Editing a minibinder against a tea plant cystatin domain-containing protein

The target is a cystatin domain-containing protein from Camellia sinensis var. sinensis.

Target sequence: MTHEDSLRYNKQVKESGGFDVETFPNCSNCIRRPLGKLDKRLRKKLECYSKRAIAEFNLKNSTNFQFVKVHKANARLVSGLVYYITFAAKDPAATKFEIFQVSLHAPIRADIKIYLCRIKPKA

Starting minibinder: NELSDEEFDARIKSFAKNVKKDPEFQKLYVQKKELEAADDDDDTDDEYDSVMSSMRNLFRKRLKAAGFKSEGFTDDDLDAIIMMAIFFF

The predicted pose of the binder on its target:
Amino acid sequence: MTHEDSLRYNKQVKESGGFDVETFPNCSNCIRRPLGKLDKRLRKKLECYSKRAIAEFNLKNSTNFQFVKVHKANARLVSGLVYYITFAAKDPAATKFEIFQVSLHAPIRADIKIYLCRIKPKA
Amino acid sequence: NELSDEEFDARIKSFAKNVKKDPEFQKLYVQKKELEAADDDDDTDDEYDSVMSSMRNLFRKRLKAAGFKSEGFTDDDLDAIIMMAIFFF
Repeated sequence: MTHEDSLRYNKQVKESGGFDVETFPNCSNCIRRPLGKLDKRLRKKLECYSKRAIAEFNLKNSTNFQFVKVHKANARLVSGLVYYITFAAKDPAATKFEIFQVSLHAPIRADIKIYLCRIKPKA
Repeated sequence: NELSDEEFDARIKSFAKNVKKDPEFQKLYVQKKELEAADDDDDTDDEYDSVMSSMRNLFRKRLKAAGFKSEGFTDDDLDAIIMMAIFFF
């Protein structure tokens, strides 16, 4: 990973919270990486996490968003993985859907911990 | 008696790094990539699901051979370790 790539990566992380990053060649195992196309099982797992996140968001915010679909996800290697999931949800009472972002830690052999769930901020 | 969390994590990472070089893993990984490159409703594709099931079975077998108690790993755990091998090592 070049110095220029590292600066671009750090800016992407700072501006997006880690939810919008490029794939960089020759990078260390410490950076966030886009997962690309999700296989069926991984998609279902991330959908499950997103549904838990939106349920928690609804309770905290007195909303009724319903999960629609996962758009994309990034991962970071830690003790297990940290996922950065971008997903759509819709309030049945509204005419539009919102884009949500959730970050969570998924340790090996332990339950997840949701770090953050939010409506995607406008840049 | 399991190791400390830090020792367990280090062993999982070392395992993922080593299994990436396993010829049976590499064969399945090539099949996975070929199916992903095909025209793409492969999240409904039985062949893709079969390759991923085979990969989970391989990882479960290799974890047991490496001295881990394999009965403690869910399929979600195995998928995470597979992703470590694919994306991070």

Every structure and outcome here is a computed prediction about the binding interface, and none has been measured.

Problem: The starting design is the first reference. What does Glu2Asn, in the binder's opening loop, do to it?

Solution: The variant ranks level with the reference, which stays. Neither side chain keeps contact with the target, so the lost negative charge probably has little to influence.

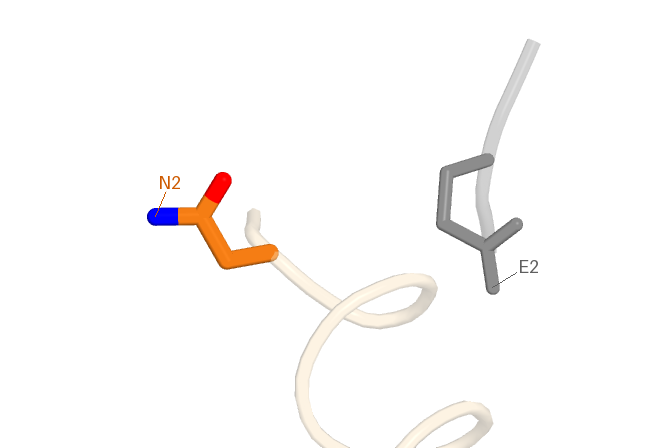
Glu2Asn, with the old binder laid onto the new pose, the old side chain gray and the new one orange; target residues, blue in these close-ups, are too distant to appear. Only one of the repeated predictions is pictured each time, with dashes for its possible hydrogen bonds; the discussion ignores those that don't recur across predictions.

Problem: How does Asp49Leu fare in the binder's third helix?

Solution: It makes no real difference and is not kept. Aspartate only grazes the target's Lys40, and leucine finds no lasting partner. A hydrophobic side chain has little to offer without a surface to bury itself against.

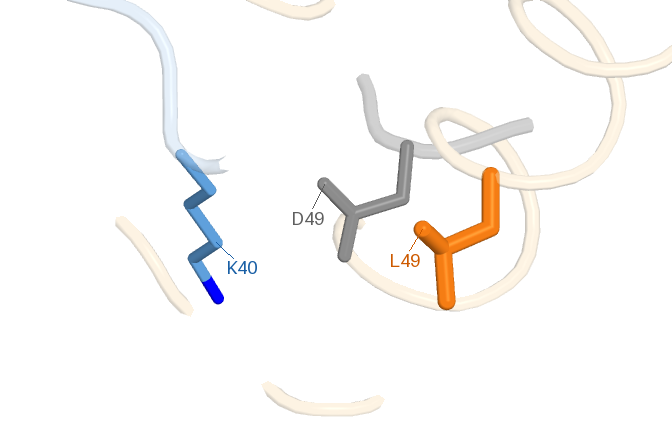
Asp49Leu, shown with the target's Lys40.

Problem: What follows from Phe89Tyr, at the binder's last residue?

Solution: This variant ranks worse and is set aside. Phenylalanine rests against the target's Leu77, whereas tyrosine has no stable contact. The binder's Lys13 also loses its hold on the target's Leu77 and Val78. Tyrosine adds only a hydroxyl, but that polar group may favor a position away from this hydrophobic patch.

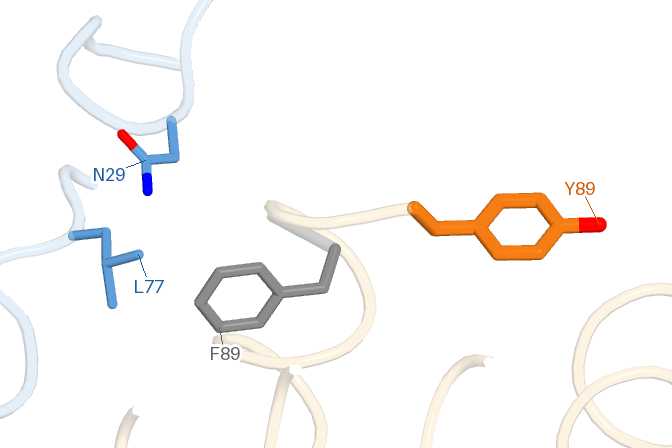
Phe89Tyr beside Asn29 and Leu77 of the target.

Problem: Next door, in the binder's fourth helix, what is the effect of Phe88Leu?

Solution: The edit is expected to hurt, so the reference stands. The phenyl ring lies among the target's Asn29, Arg33, Ala75, Arg76, Leu77 and Leu81, and leucine reaches only Leu77. The binder's Lys13 again comes away from the target. Leucine is hydrophobic too, but seems to lack the breadth to span this site.

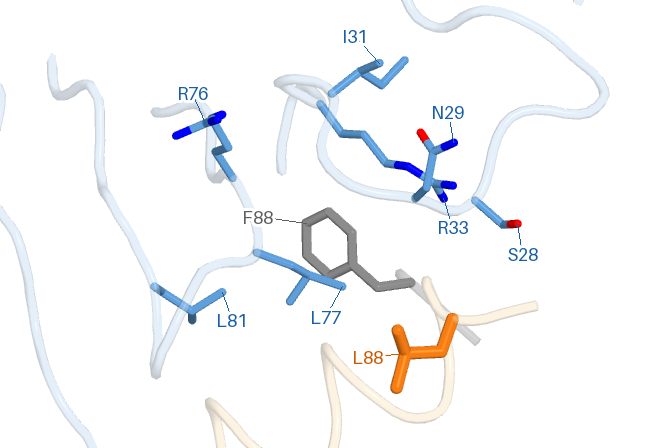
Phe88Leu amid target residues including Asn29, Arg33, Arg76, Leu77 and Leu81.

Problem: Does Gly72Lys, in the loop before the binder's fourth helix, change anything?

Solution: The ranking hardly moves, and glycine stays. Both residues merely brush the target's Arg109. A new positive charge near arginine might repel it, but a flexible lysine at the edge of an interface can presumably point its charge into water.

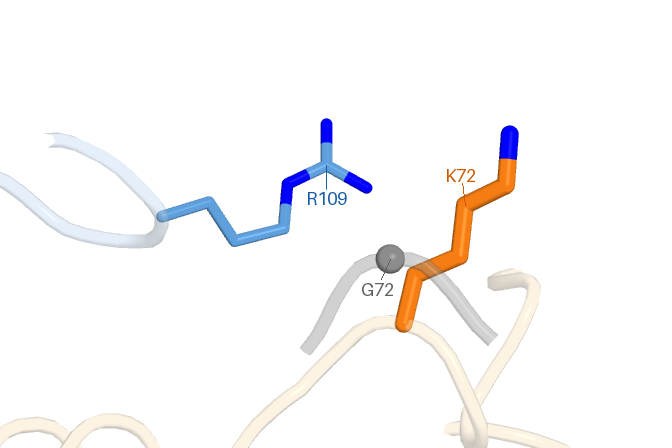
Gly72Lys with the target's Arg109.

Problem: What happens with Phe88Ala in the binder's fourth helix?

Solution: The variant ranks worse and is dropped. In place of the ring's broad contact, alanine's methyl group just skims the target's Asn29 and Leu77. A new salt bridge between the binder's Asp46 and the target's Lys40 appears not to make up for the vacated space.

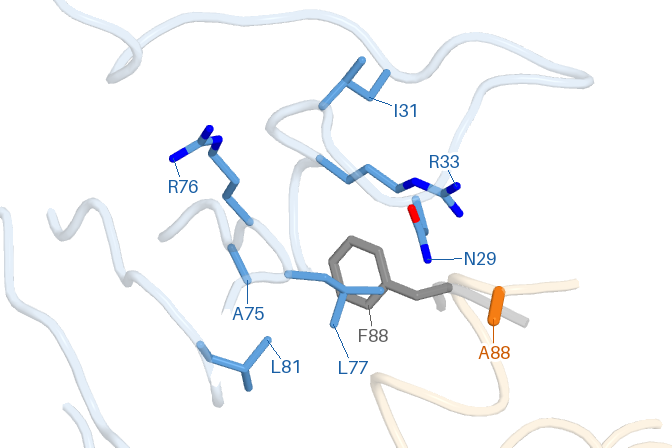
Phe88Ala, with the target's Asn29, Arg33, Leu77 and Leu81 among the residues drawn.

Problem: Earlier in the same helix, how does Ala80Ser compare?

Solution: It ranks better and becomes the reference. Alanine makes only glancing contact with the target's Lys45, Leu81 and Ile108. Serine forms a hydrogen bond to Lys45 and sits against Leu81. The likely benefit is a hydroxyl that reaches a polar partner while adding very little bulk.

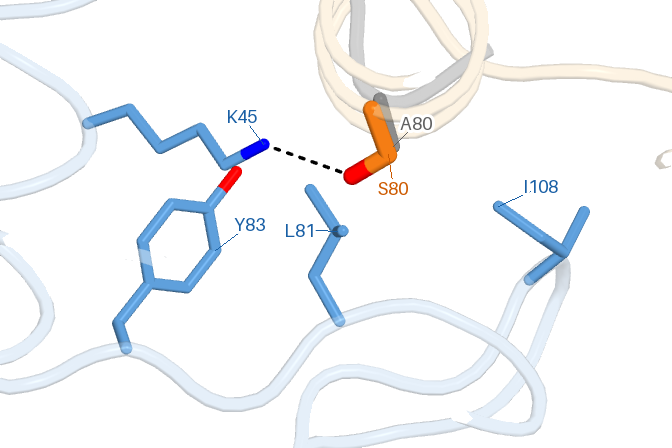
Ala80Ser with Lys45, Leu81, Tyr83 and Ile108 of the target.

Problem: With Ser80 now in the binder, what does the adjacent edit Ile81Tyr do?

Solution: It is expected to hurt badly and is discarded. Isoleucine lightly touches the target's Ile108, and tyrosine holds no contact with the target. That small loss hardly explains the outcome. However, the binder's Phe73 also leaves the target's Ile108 and Arg109, suggesting that the larger ring disturbs how neighboring binder residues are presented.

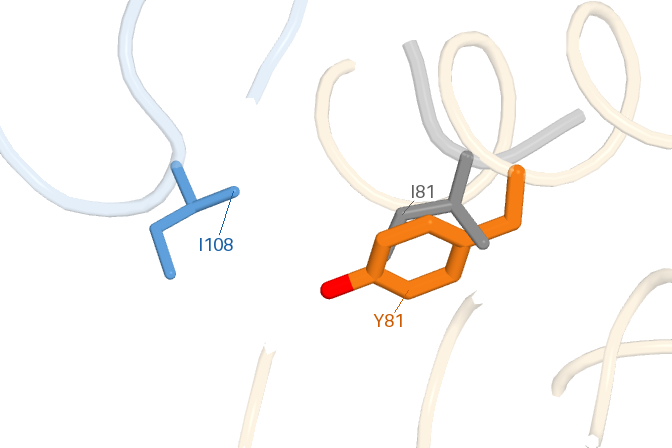
Ile81Tyr and the target's Ile108.

Problem: What comes of removing a charge from the binder's fourth helix with Asp77Asn?

Solution: Variant and reference rank about equally, so aspartate remains. It lies against the target's Ile108 and Arg109 and hydrogen-bonds to the Arg109 backbone, while asparagine bonds to the Ile108 backbone instead. The binder's Phe73 loses contact with both, but its Leu3 and Asp5 pick up Arg109. These exchanges may roughly cancel, and the charge at position 77 looks dispensable.

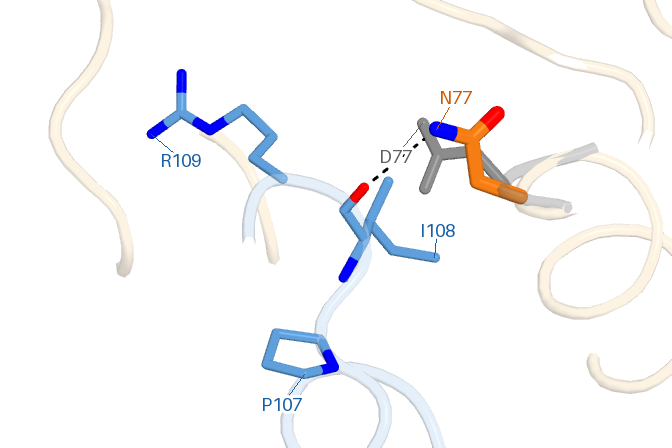
Asp77Asn alongside the target's Pro107, Ile108 and Arg109.

Problem: How does the binder respond to a larger aromatic side chain, with Phe88Trp?

Solution: The variant ranks far worse, and phenylalanine is retained. Despite its size, tryptophan contacts only the target's Asn29 and Leu77, giving up Arg33, Ala75, Arg76 and Leu81. Its fused rings probably cannot settle where the single ring does. Since smaller residues also fare worse, shape seems to matter more than sheer surface area.

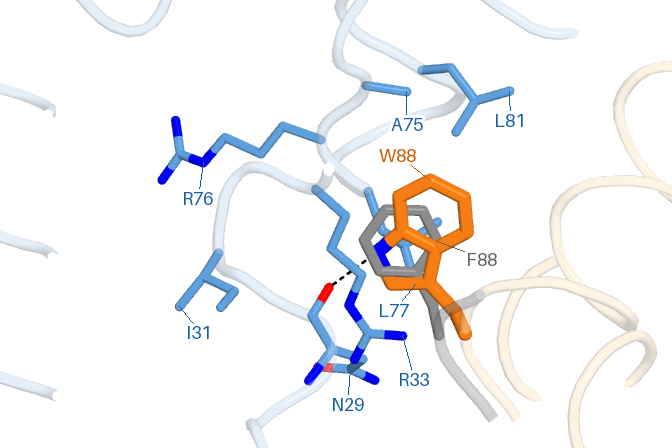
Phe88Trp near target residues including Asn29, Arg33, Ala75, Leu77 and Leu81.

Problem: What about Asp77Glu, which keeps the charge in the binder's fourth helix and lengthens the side chain?

Solution: This edit is expected to hurt and is not adopted. Glutamate still lies against the target's Ile108 and Arg109, but the hydrogen bond to the backbone is gone. Aspartate and asparagine have the same reach and each finds a backbone partner, so the extra methylene plausibly carries the polar tip out of position.

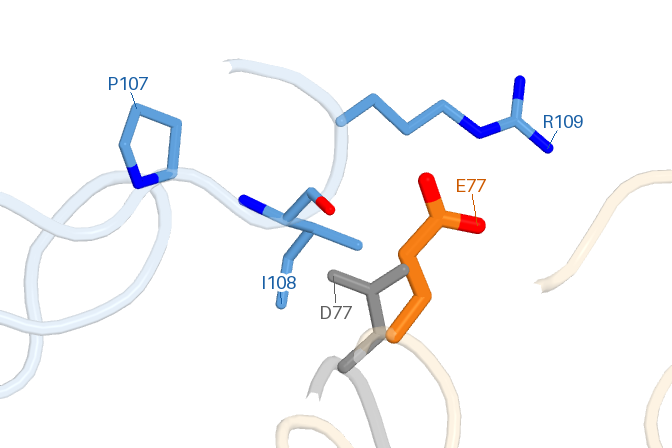
Asp77Glu with Pro107, Ile108 and Arg109 of the target.

Problem: Further along that helix, where does Met83Leu leave the design?

Solution: The variant ranks better and takes over as the reference, with Ser80 carried along. Methionine touches the target's Leu35, Leu42 and Leu81. Leucine keeps these and adds the target's Tyr83, which also gains a hydrogen bond from the binder's Ser80. A salt bridge from the binder's Asp76 to the target's Arg41 is lost. The branched, less flexible leucine likely fits this hydrophobic cluster more snugly.

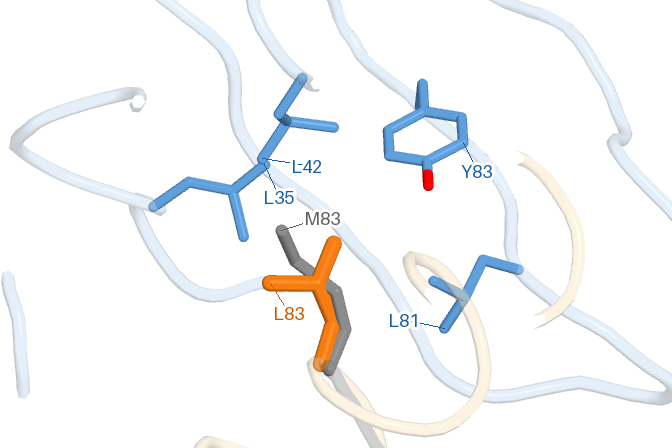
Met83Leu among the target's Leu35, Leu42, Leu81 and Tyr83.

Problem: What does Phe88Leu do now that the binder carries Ser80 and Leu83?

Solution: It ranks much worse, leaving the reference in place. Of the ring's target partners, leucine retains only Asn29 and Leu77. The binder's Lys13 lets go of the target, and its Ser80 loses the bond to the target's Tyr83. The earlier gains may therefore depend on Phe88 keeping the helix seated.

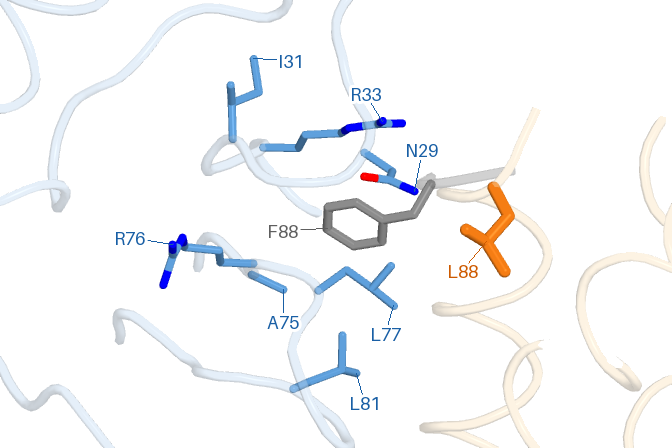
Phe88Leu on the updated reference, with target residues including Asn29, Arg33, Leu77 and Leu81.

Problem: How does Ser80Phe, a bulky replacement in the binder's fourth helix, turn out?

Solution: It is expected to hurt a great deal, so serine stays. Phenylalanine meets the target's Gly80, Leu81 and Ile108 but cannot form serine's hydrogen bonds to Lys45 and Tyr83. The binder's Phe73 also separates from the target's Ile108 and Arg109. Together with the alanine result, this suggests a tight spot where a small polar group is worth more than added hydrophobic contact.

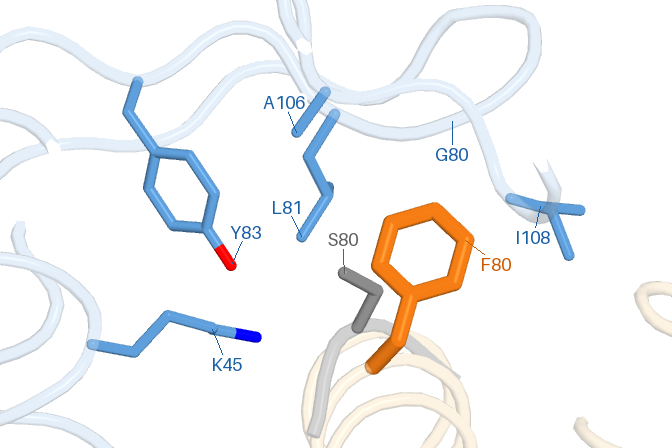
Ser80Phe with target residues including Lys45, Gly80, Leu81, Tyr83 and Ile108.

Problem: Over in the binder's first helix, what is the result of Lys13Leu?

Solution: The variant ranks worse and is not carried forward. Lysine lays its hydrocarbon stem against the target's Leu77 and hydrogen-bonds to the Val78 backbone. Leucine preserves the Leu77 contact but has no polar tip for the bond, which probably accounts for part of the decline. Farther off, the binder's Asp45 and Tyr48 lose contact with the target's Lys37.

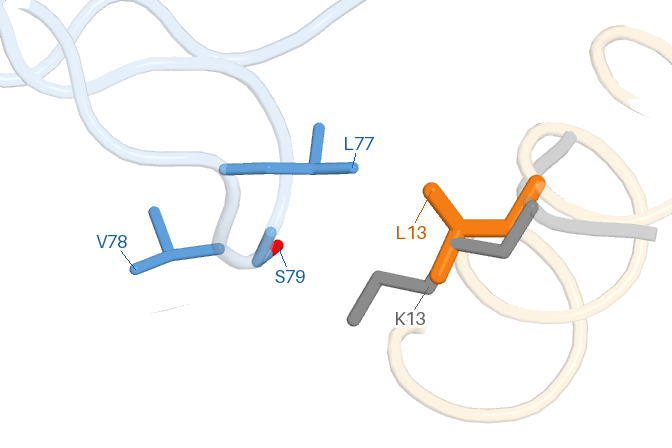
Lys13Leu next to the target's Leu77, Val78 and Ser79.

Problem: Near the end of the binder's fourth helix, what does Phe87Met bring?

Solution: A worse ranking, so the reference is unchanged. Both residues touch the target's Leu35 and form a hydrogen bond to Arg33 through their own backbone, and methionine even adds side-chain contact with Arg33. The contacts do not explain the decline, though a rigid ring may cover Leu35 better than a flexible chain.

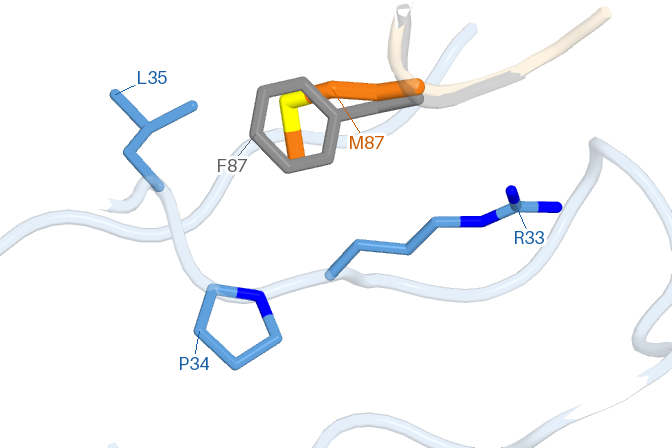
Phe87Met with Arg33, Pro34 and Leu35 of the target.

Problem: How does a flexible hydrophobic side chain fare one position along, with Phe88Met?

Solution: This variant ranks far worse and is dropped. Methionine holds only the target's Leu77 out of the whole site that the ring occupies. The binder's Ser80 loses the target's Tyr83, and its Leu83 loses Leu42. Flexibility seems no substitute for the flat phenyl shape, and the disturbance reaches back along the helix.

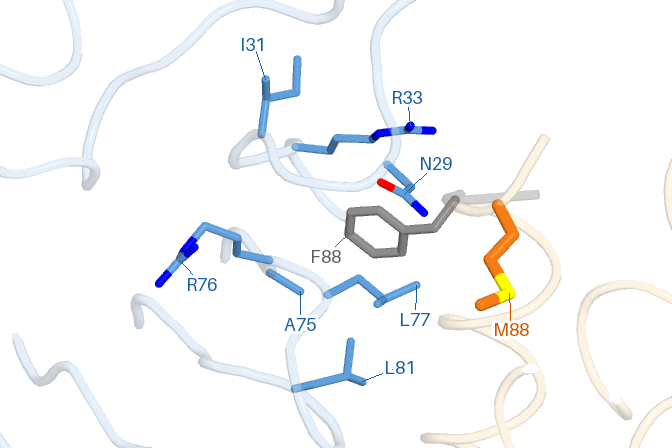
Phe88Met surrounded by target residues including Asn29, Arg33, Arg76, Leu77 and Leu81.

Problem: What happens when Phe89Asn makes the binder's last residue polar?

Solution: The edit is expected to hurt, and it is not kept. In the reference, phenylalanine lies against the target's Asn29 and Leu77. Asparagine forms hydrogen bonds with Asn29 and the Cys27 backbone but abandons Leu77, and the binder's Lys13 loses its contacts too. As tyrosine also suggests, covering Leu77 seems to matter here. Hydrogen bonds at a chain end must compete with water and may repay little.

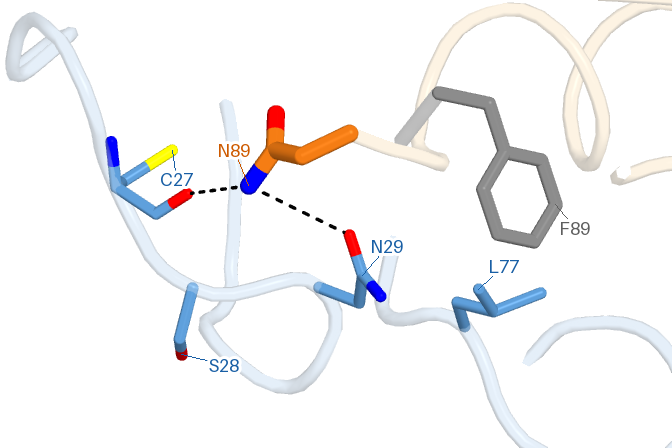
Phe89Asn with the target's Cys27, Ser28, Asn29 and Leu77.

Problem: What does Asp40Gln do in the loop between the binder's second and third helices?

Solution: The ranking is essentially unchanged, and the reference stays. Aspartate forms a salt bridge with the target's Lys37, while glutamine has no lasting contact. This bridge apparently contributes little, perhaps because the loop is mobile and the binder's Asp45 also pairs with Lys37 in the reference.

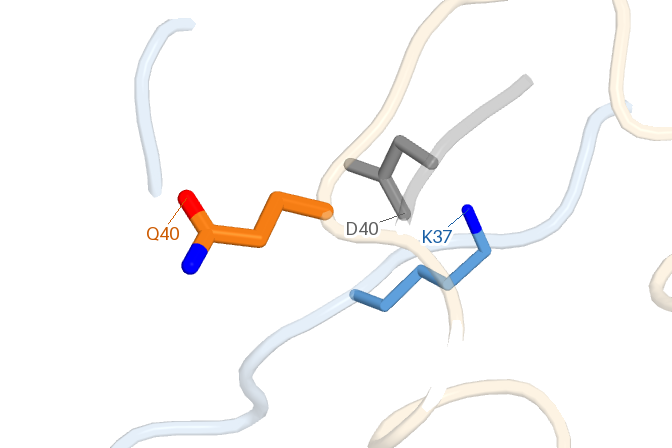
Asp40Gln and the target's Lys37.

The best design overall carries Ala80Ser and Met83Leu. It ranks far better than the start, and its interface is predicted with confidence.

Final minibinder: NELSDEEFDARIKSFAKNVKKDPEFQKLYVQKKELEAADDDDDTDDEYDSVMSSMRNLFRKRLKAAGFKSEGFTDDDLDSIILMAIFFF

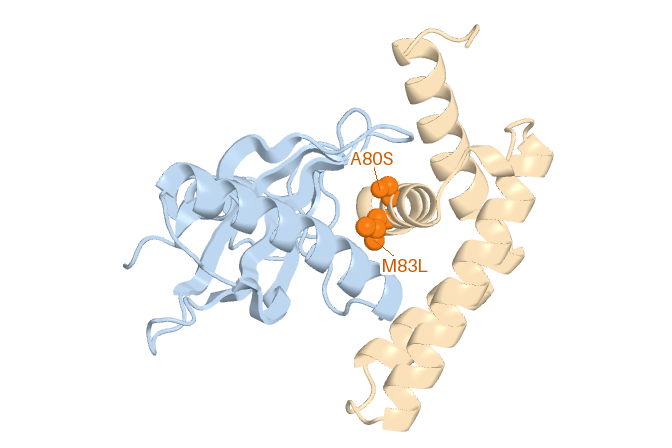
The final complex, with the target pale blue, the binder pale orange and the side chains that differ from the start as orange spheres.

The predictions favor a binder whose fourth helix fits closely against the target's hydrophobic residues. They prefer phenylalanine at binder position 88, spanning the target's Asn29, Arg33, Ala75, Arg76, Leu77 and Leu81, over every replacement tried. They also favor phenylalanine on either side, at 87 against the target's Leu35 and at 89 against Leu77. At binder position 83, leucine suits the cluster formed by the target's Leu35, Leu42, Leu81 and Tyr83.

The favored polar groups are precisely placed: a small serine at binder position 80 for the target's Lys45 and Tyr83, a short aspartate or asparagine at 77 for the backbone around Ile108 and Arg109, and a long lysine at 13 for Leu77 and the Val78 backbone. Binder positions 2, 40, 49 and 72 tolerate the edits tried without any gain.

The predictions argue against bulky rings at binder positions 80 and 81, extra length at 77, loss of the polar tip at 13, and trading any of the phenylalanines at 87 to 89 for a residue that merely looks similar or offers new hydrogen bonds.